Side-chain changes in a minibinder against a BsuPI domain-containing protein

The starting design is a helical minibinder of 65 residues, modelled with its first helix lying across the strands of its target, an intracellular proteinase inhibitor BsuPI domain-containing protein from Actinomycetota. All structures and outcomes here are computed rather than measured, so real binding may differ.

Target sequence: MSGQPPDEVPSASGVEAFDGFDLQVMTDRTVYAPTQTVRISVTAANQGPRFVEHHYPGWQRYILSVRDERHREVAIDELDRTASTMAVDRWLPGQIAIWPSYWSQHRGPLVPAWSDEPPGPRAEPGRYRIRVDWLGREPGSRMRLAEAWSPFFELT

Starting binder: GARATPEQIEIAFDIAEIIFKLFKESGGKDFSFQEEVAKNPSPEQQELLKQHPQLSEHLKQEAKR

Structure prediction before any mutation:
């Protein structure tokens, strides 16, 4: 009945969307005890030789969600639809940005530590992945939004 | 390609914790405090920036936006 063995080193994964721009999603462990916070890093890098400019519909650079083995959404850091100001990032060759995030293993919206909202129920034991949907686009580009997935991790 | 090292990832988490603390101290409504801290740090904030050079660099970059 079990999936893959725990303790596998997670492989990095990335989706190249804009000529050498890479997006990578990682978790800090591959197996979590029930009360351990899942630490998530999102890394964006311009690995190409040229300047890259990304435009965003608001302040958020990506949407982050936790998915189960059937890719069903378990938790999400939703797009803030109240923001109206576009953002622009300019990426020099070799420039890297890293965004930390946290998941408490509870279903529903990712609840910041300062929020009074009660958490949803804990996600069931099983295998999960982090999905990141990148919101940045080069001016005039018709390319799909890039997406990246963490390696699987297990909740016990 | 270039990838974030484990050290860079840990530094990013350390900076996030400090920024969260500053966010709470500013009233916890938005991130406008970052520009003010970069431009006019209090004496306590100056010491914090001295202790954490990568936080200082982060705030300088935010102030340019």
């Amino acid at each position: 009945m079990s999936g893959q063995p725990p303790d596998e080193v997670p492989s990095a994964s990335g989706v190249e969307a804009f000529d050498g721009f890479d997006l990578q999603v990682m978790t800090d462990r591959t197996v979590y005890a029930p009360t351990q916070t899942v630490r998530i890093s999102v890394t964006a890098a311009n690995q190409g030789p040229r300047f890259v400019e990304h435009h965003y519909p608001g302040w958020q650079r990506y949407i982050l969600s936790v998915r189960d083995e059937r890719h069903r959404e378990v938790a999400i850091d939703e797009l803030d639809r109240t923001a109206s100001t576009m953002a622009v990032d300019r990426w020099l060759p070799g420039q890297i940005a890293i965004w930390p995030s946290y998941w408490s293993q509870h279903r529903g919206p990712l609840v910041p530590a300062w929020s009074d909202e009660p958490p949803g129920p804990r996600a069931e034991p099983g295998r999960y992945r982090i999905r990141v949907d990148w919101l940045g686009r080069e001016p005039g580009s018709r390319m799909r939004l890039a997406e990246a997935w963490s390696p699987f991790f297990e909740l016990t | 390609g270039a990838r974030a090292t484990p050290e860079q990832i840990e530094i990013a988490f350390d900076i996030a914790e400090i920024i969260f603390k500053l966010f709470k101290e500013s009233g916890g409504k938005d991130f406008s405090f970052q520009e003010e801290v970069a431009k006019n740090p209090s004496p306590e904030q100056q010491e914090l920036l001295k202790q954490h050079p990568q936080l200082s660099e982060h705030l300088k970059q935010e102030a340019k936006r």

Near the binder's N terminus, A4 rests against target T43 and I98. Along helix 1, I9 meets target S41, A12 meets I98 and A16 meets P100, while F13 lies among target R39, I40, P100 and Y102. Binder E10 forms a salt bridge with R39, and E17 hydrogen bonds to Y102. Farther along, binder F20 and F23 reach the target loop carrying W114. Each design below is made from the best one so far, the incumbent, and compared with it.

1. E10W, in binder helix 1, is disfavored by the calculation. The glutamate pairs with target R39, and with tryptophan in its place the binder can no longer be positioned reliably. Losing the charge pair is a plausible cause, though the bulk of the indole could also contribute. E10 stays.

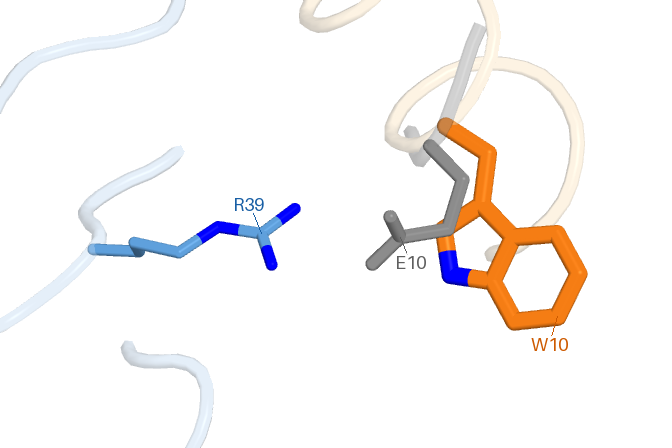
E10W beside target R39, with the variant laid onto the earlier pose, the old side chain in gray, the new one in orange and the target residue in blue. These views use one predicted model apiece and draw its polar contacts as dashes; the description keeps to bonds found in a majority of the models.

2. R65A, at the binder's C terminus, is predicted to be damaging. The arginine sits near target R61, so removing a positive charge might seem helpful, yet the alanine variant has no dependable placement on the target. The starting contacts do not explain this, and R65 is kept.

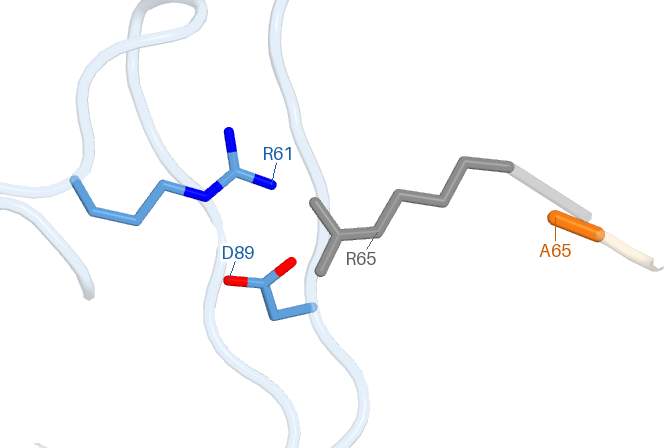
R65A overlaid on the earlier pose, with target R61 and D89.

3. R3K is predicted to be tolerated, leaving the ranking about where it was. In the binder's N-terminal loop, arginine only grazes target A12 and Q24, and lysine makes similarly faint contact with target Q24, Q47 and I96. Trading one long cation for another probably matters little when neither is firmly engaged. The starting design remains the incumbent.

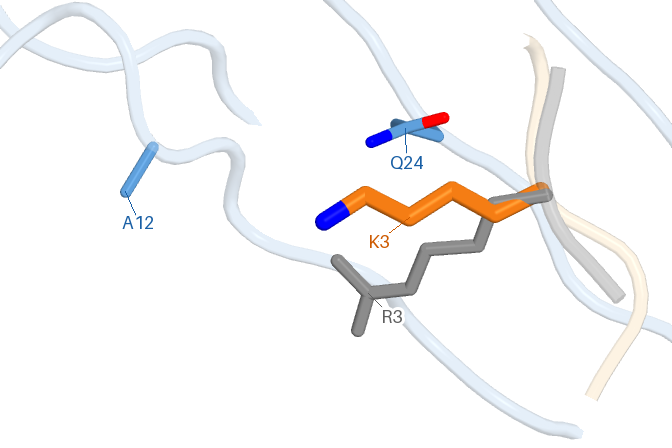
R3K with target A12 and Q24.

4. The calculation disfavors R65E. Reversing the charge could in principle turn repulsion from target R61 into attraction, but no trustworthy complex emerges. Since alanine and glutamate both fare worse, the binder's arginine may supply something, perhaps reach or positive charge, that outweighs its proximity to R61. The change is dropped.

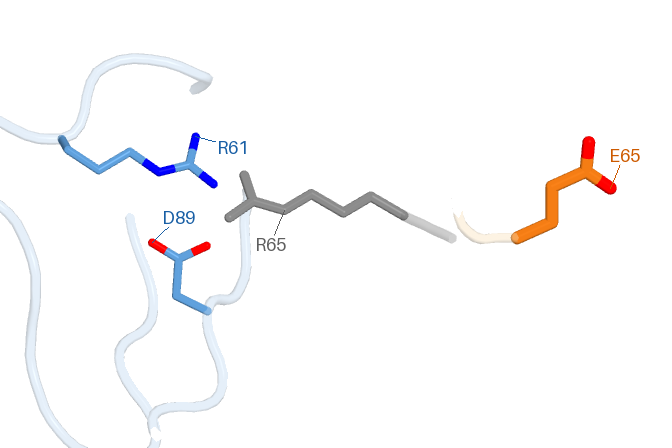
R65E superimposed on the earlier pose, with target R61 and D89.

5. F13L is predicted to be damaging. In the middle of helix 1, the phenylalanine lies against target R39, I40, P100 and Y102, whereas the leucine variant's position on the target is uncertain. Leucine is still hydrophobic, which suggests that this patch needs the size or flat face of an aromatic ring. F13 is retained.

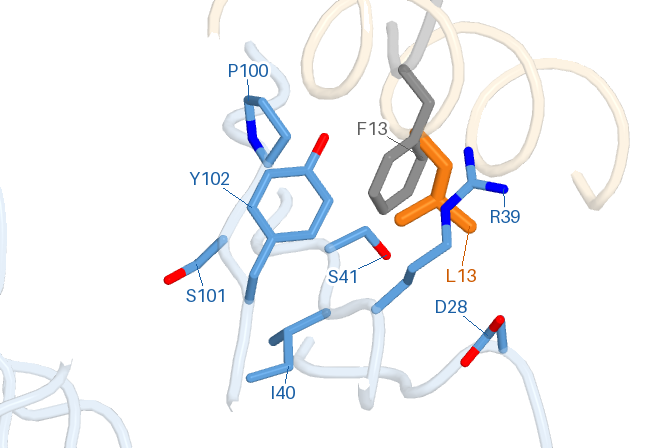
F13L among target D28, R39, I40, S41, P100, S101 and Y102.

6. F23Q is favored by the calculation. This helix 1 position leans on target W114 as either phenylalanine or glutamine, but the binder shifts its pose. Binder R3 gains a salt bridge with target D22, and binder F20 now also lies against target Y102. A flexible, polar side chain may let the helix settle differently while still covering the tryptophan, so the benefit could be indirect. This design becomes the incumbent.

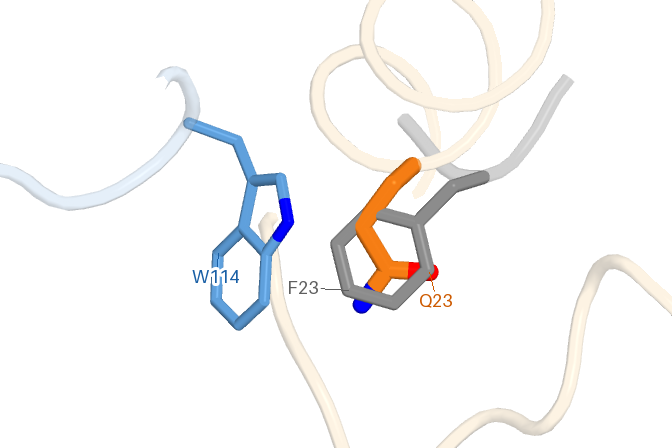
F23Q next to target W114.

7. P41L is predicted to be strongly advantageous. The position lies in a binder loop, and neither proline nor leucine makes lasting contact with the target. The gains appear elsewhere: binder F13 reaches target S41, binder A16 meets target Y102, and Q54 in binder helix 4 hydrogen bonds to target D89. Proline restricts the backbone, so replacing it may let the helices sit better, although leucine could also help the binder's internal packing. The incumbent now carries F23Q and P41L.

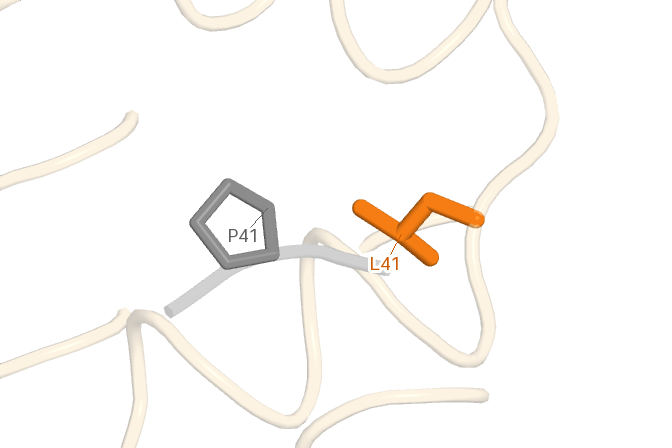
P41L with the old binder laid onto the new pose and no target residue near enough to draw.

8. E17K makes no appreciable difference to the calculation. In the incumbent, this helix 1 glutamate rests against target Y102, which lysine only brushes. Binder A16 also loses its contact with Y102, and the salt bridge between binder E57 and target R61 disappears. Negative charge at position 17 thus seems dispensable, but with nothing gained, E17 stays.

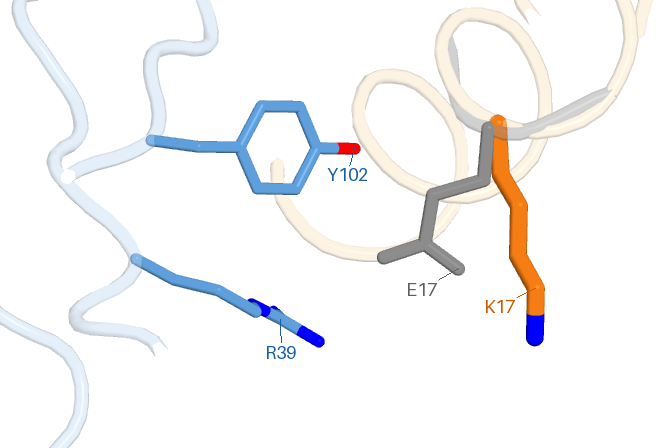
E17K with target R39 and Y102.

9. K24H is predicted to be tolerated, without any advantage. The helix 1 lysine lies along target W114 and pairs with target D116. Histidine keeps the tryptophan contact and exchanges the salt bridge for a hydrogen bond to the W114 backbone. One polar interaction may be compensating for the other, and the incumbent stands.

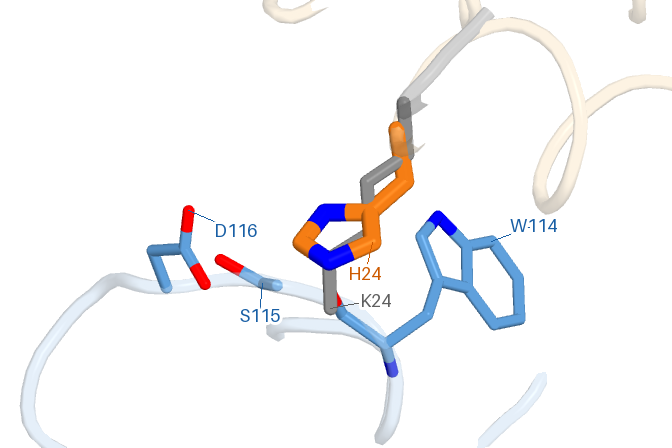
K24H beside target W114, S115 and D116.

10. G1S comes out neutral in the calculation. The binder's first residue just skims target Q47 as either glycine or serine. A chain end is usually mobile, and the added hydroxyl apparently finds no firm partner. The change is not carried forward.

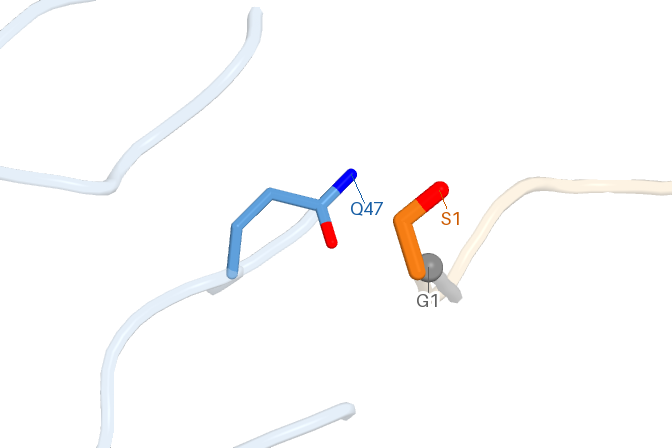
G1S near target Q47.

11. The calculation neither favors nor disfavors I9V. Isoleucine in helix 1 sits against target T43, while valine, one carbon smaller, makes only light contact with target S41, T43 and I98. A snug fit here appears not to be essential, at least when a branched hydrophobic residue remains. The incumbent keeps I9.

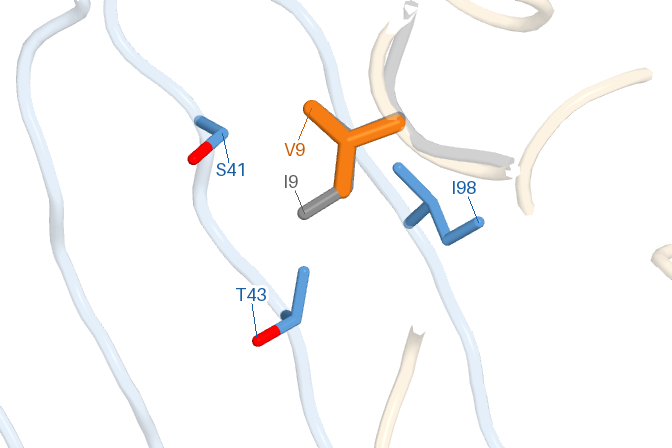
I9V with target S41, T43 and I98.

12. Q54F, in helix 4, is predicted to be tolerated and ranks about level with the incumbent. Glutamine hydrogen bonds to target D89 and nestles against D89, W91, A97 and W99. Phenylalanine keeps those neighbors, adds target Q95 and makes a backbone hydrogen bond with W99, but gives up the bond to D89. Also lost are the bond from binder H52 to the target I96 backbone and the salt bridge from binder E57 to target R61. Broader packing plausibly offsets these polar losses, and Q54 stays.

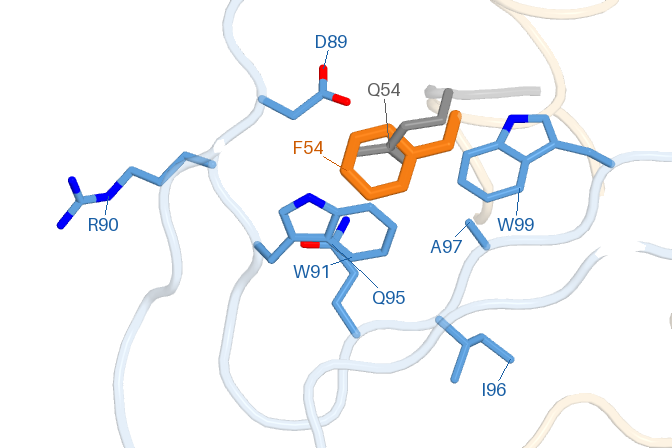
Q54F among target D89, R90, W91, Q95, I96, A97 and W99.

13. With E57L, the predicted standing is essentially unchanged. The helix 4 glutamate forms a salt bridge with target R61, which leucine merely grazes, and binder Q54 loses its packing against target D89. The charge pair seems to contribute little overall, as is common when water competes for both partners. The change is not adopted.

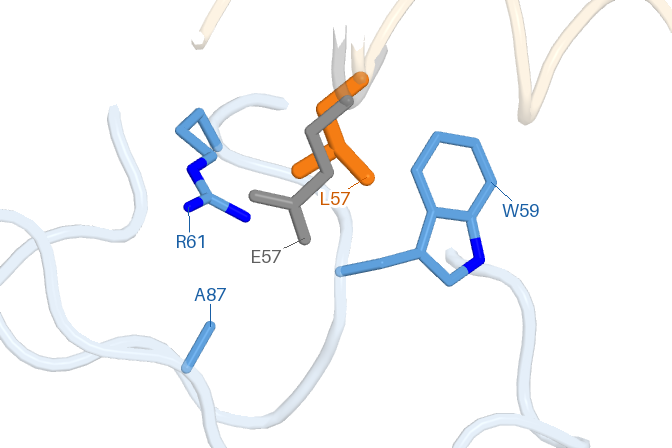
E57L with target W59, R61 and A87.

14. L55Q is disfavored by the calculation. The helix 4 leucine rests on target P100, whereas glutamine lies against target A97 and I98 and hydrogen bonds to the I98 backbone. Elsewhere, binder I9 moves from target T43 to I98, and binder Q54 gains hydrogen bonds to target Q95 and the R90 backbone. Binder A16 and H52 lose their packing against target Y102 and I96, respectively. The likely lesson is that new hydrogen bonds need not repay lost nonpolar contact, since polar groups must shed water to form them. L55 is kept.

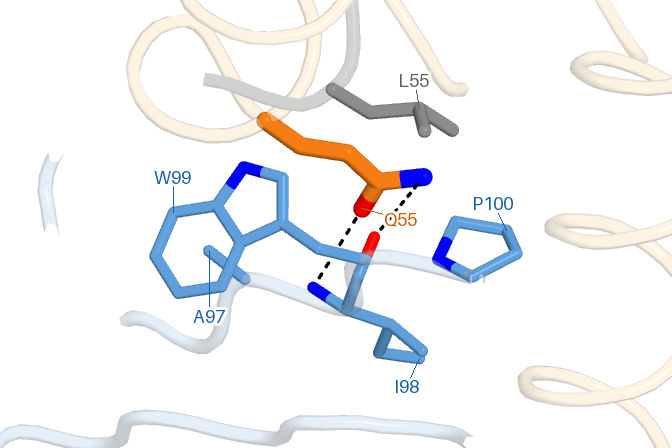
L55Q beside target A97, I98, W99 and P100.

15. D14S is predicted to be tolerated, with no net effect. Although it lies in helix 1, neither aspartate nor serine engages the target consistently, which probably explains why the lost charge matters so little. The incumbent is unchanged.

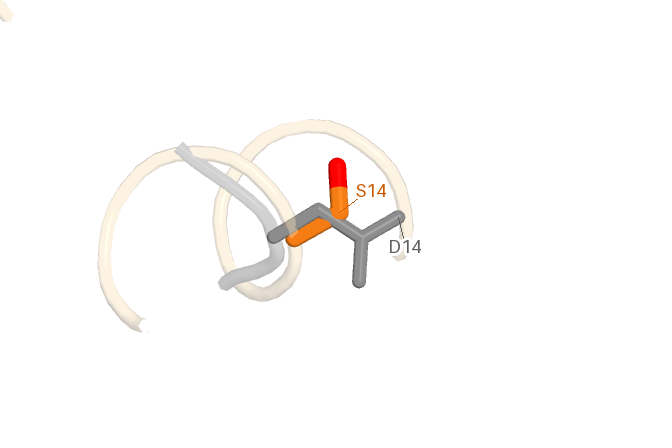
D14S, with no target residue close enough to be shown.

16. For A2S, the calculation shows no real preference. Alanine in the binder's N-terminal loop makes a backbone hydrogen bond with target Q47 and touches target G94. Serine keeps the bond and loses the G94 contact. A main-chain interaction can survive a side-chain swap, which may be why either small residue serves. A2 remains.

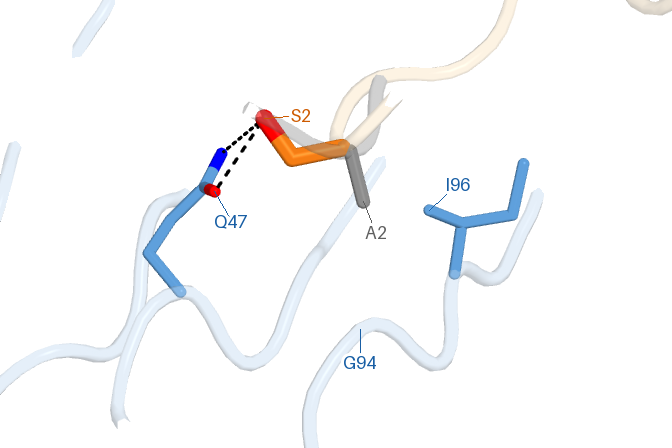
A2S with target Q47, G94 and I96.

17. R3A is predicted to be tolerated, ranking alongside the incumbent. Here the binder's arginine has a salt bridge with target D22 and a hydrogen bond to target Q24, while alanine has only a glancing contact with target I96. Together with the earlier lysine variant, this suggests that position 3 carries little of the interface, however attractive its contacts look. R3 is left in place.

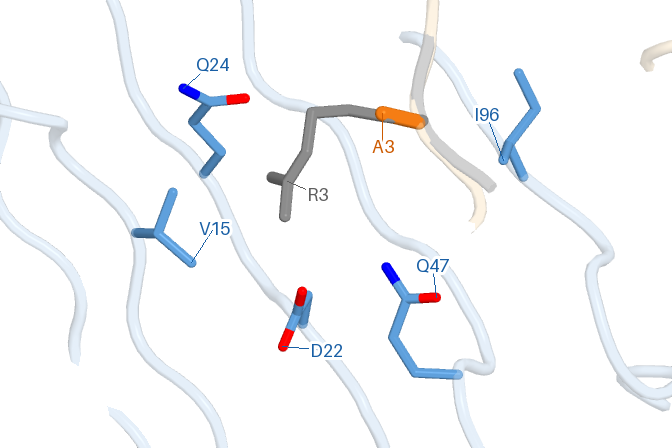
R3A with target V15, D22, Q24, Q47 and I96.

18. F20Y leaves the calculated ranking much as it was. The helix 1 phenylalanine contacts target Y102 and W114. Tyrosine keeps both and adds target A113, while binder H58 loses its hydrogen bond to the target P100 backbone. The shared aromatic ring presumably does the main work, and the incumbent keeps F20.

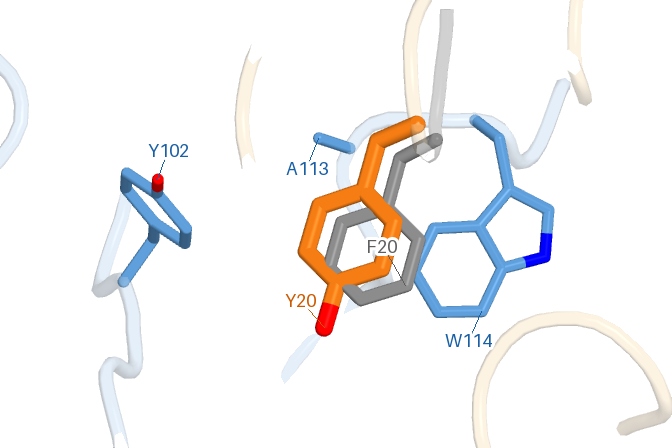
F20Y beside target Y102, A113 and W114.

19. F13W is predicted to be tolerated but brings no improvement. Tryptophan preserves the phenylalanine's contacts with target R39, I40, S41, P100 and Y102 and extends to target D28. It also adds a hydrogen bond to the I40 backbone and a backbone hydrogen bond with Y102. Set beside the leucine result, this suggests that an aromatic ring matters here and that phenylalanine is already large enough. F13 stays.

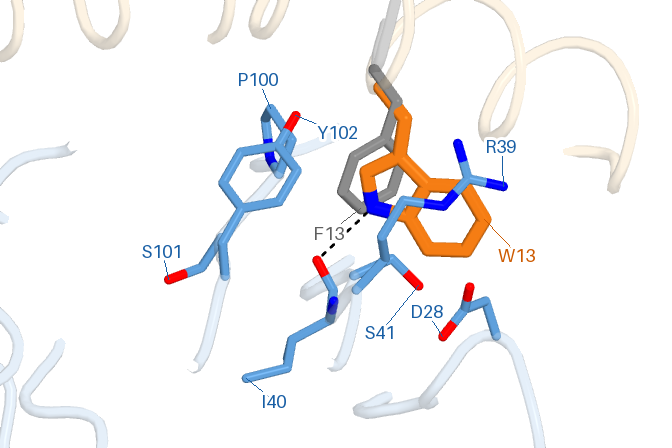
F13W among target D28, R39, I40, S41, P100, S101 and Y102.

The best of the series is design 7, which carries F23Q and P41L. It ranks far above the start, and its interface is predicted with confidence.

Final binder: GARATPEQIEIAFDIAEIIFKLQKESGGKDFSFQEEVAKNLSPEQQELLKQHPQLSEHLKQEAKR

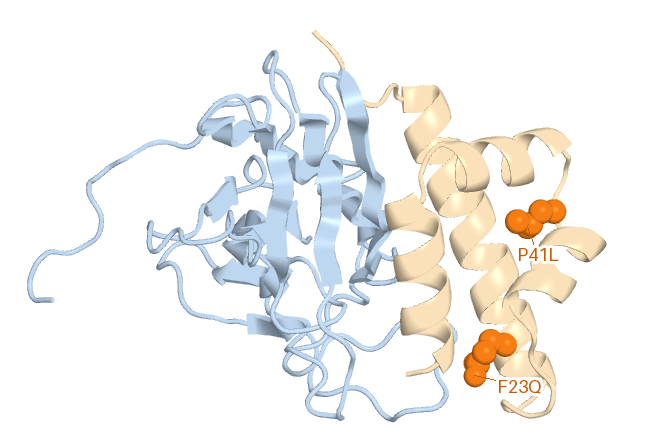
The whole final complex, with the target in pale blue, the binder in pale orange and the side chains that differ from the start as orange spheres.

Against this target, the predictions favor a binder that covers the strand running from I96 to Y102 with both helix 1 and helix 4. On helix 1, they favor an aromatic residue at position 13, against target R39, P100 and Y102, and glutamate over tryptophan at 10, opposite R39. Binder A12 and A16 fit closely against the same strand, though neither is varied here. Toward target W114, phenylalanine or tyrosine serves at binder position 20 and lysine or histidine at 24, while glutamine is preferred to phenylalanine at 23. Away from the interface, leucine in place of proline at 41 gives the largest predicted gain.

On helix 4, the predictions favor nonpolar leucine at 55 over target P100, and accept glutamine or phenylalanine at 54 beside target W91 and W99. Arginine is preferred at binder position 65. In the final model it lies against target W59 and pairs with D77, although its replacements are tested only in the starting design. The salt bridges from binder positions 3, 24 and 57 each appear individually dispensable.

What the predictions advise against is losing the ring at 13, putting tryptophan at 10, trading the leucine at 55 for glutamine's hydrogen bonds, or removing R65 merely because one modelled pose puts it near a like charge.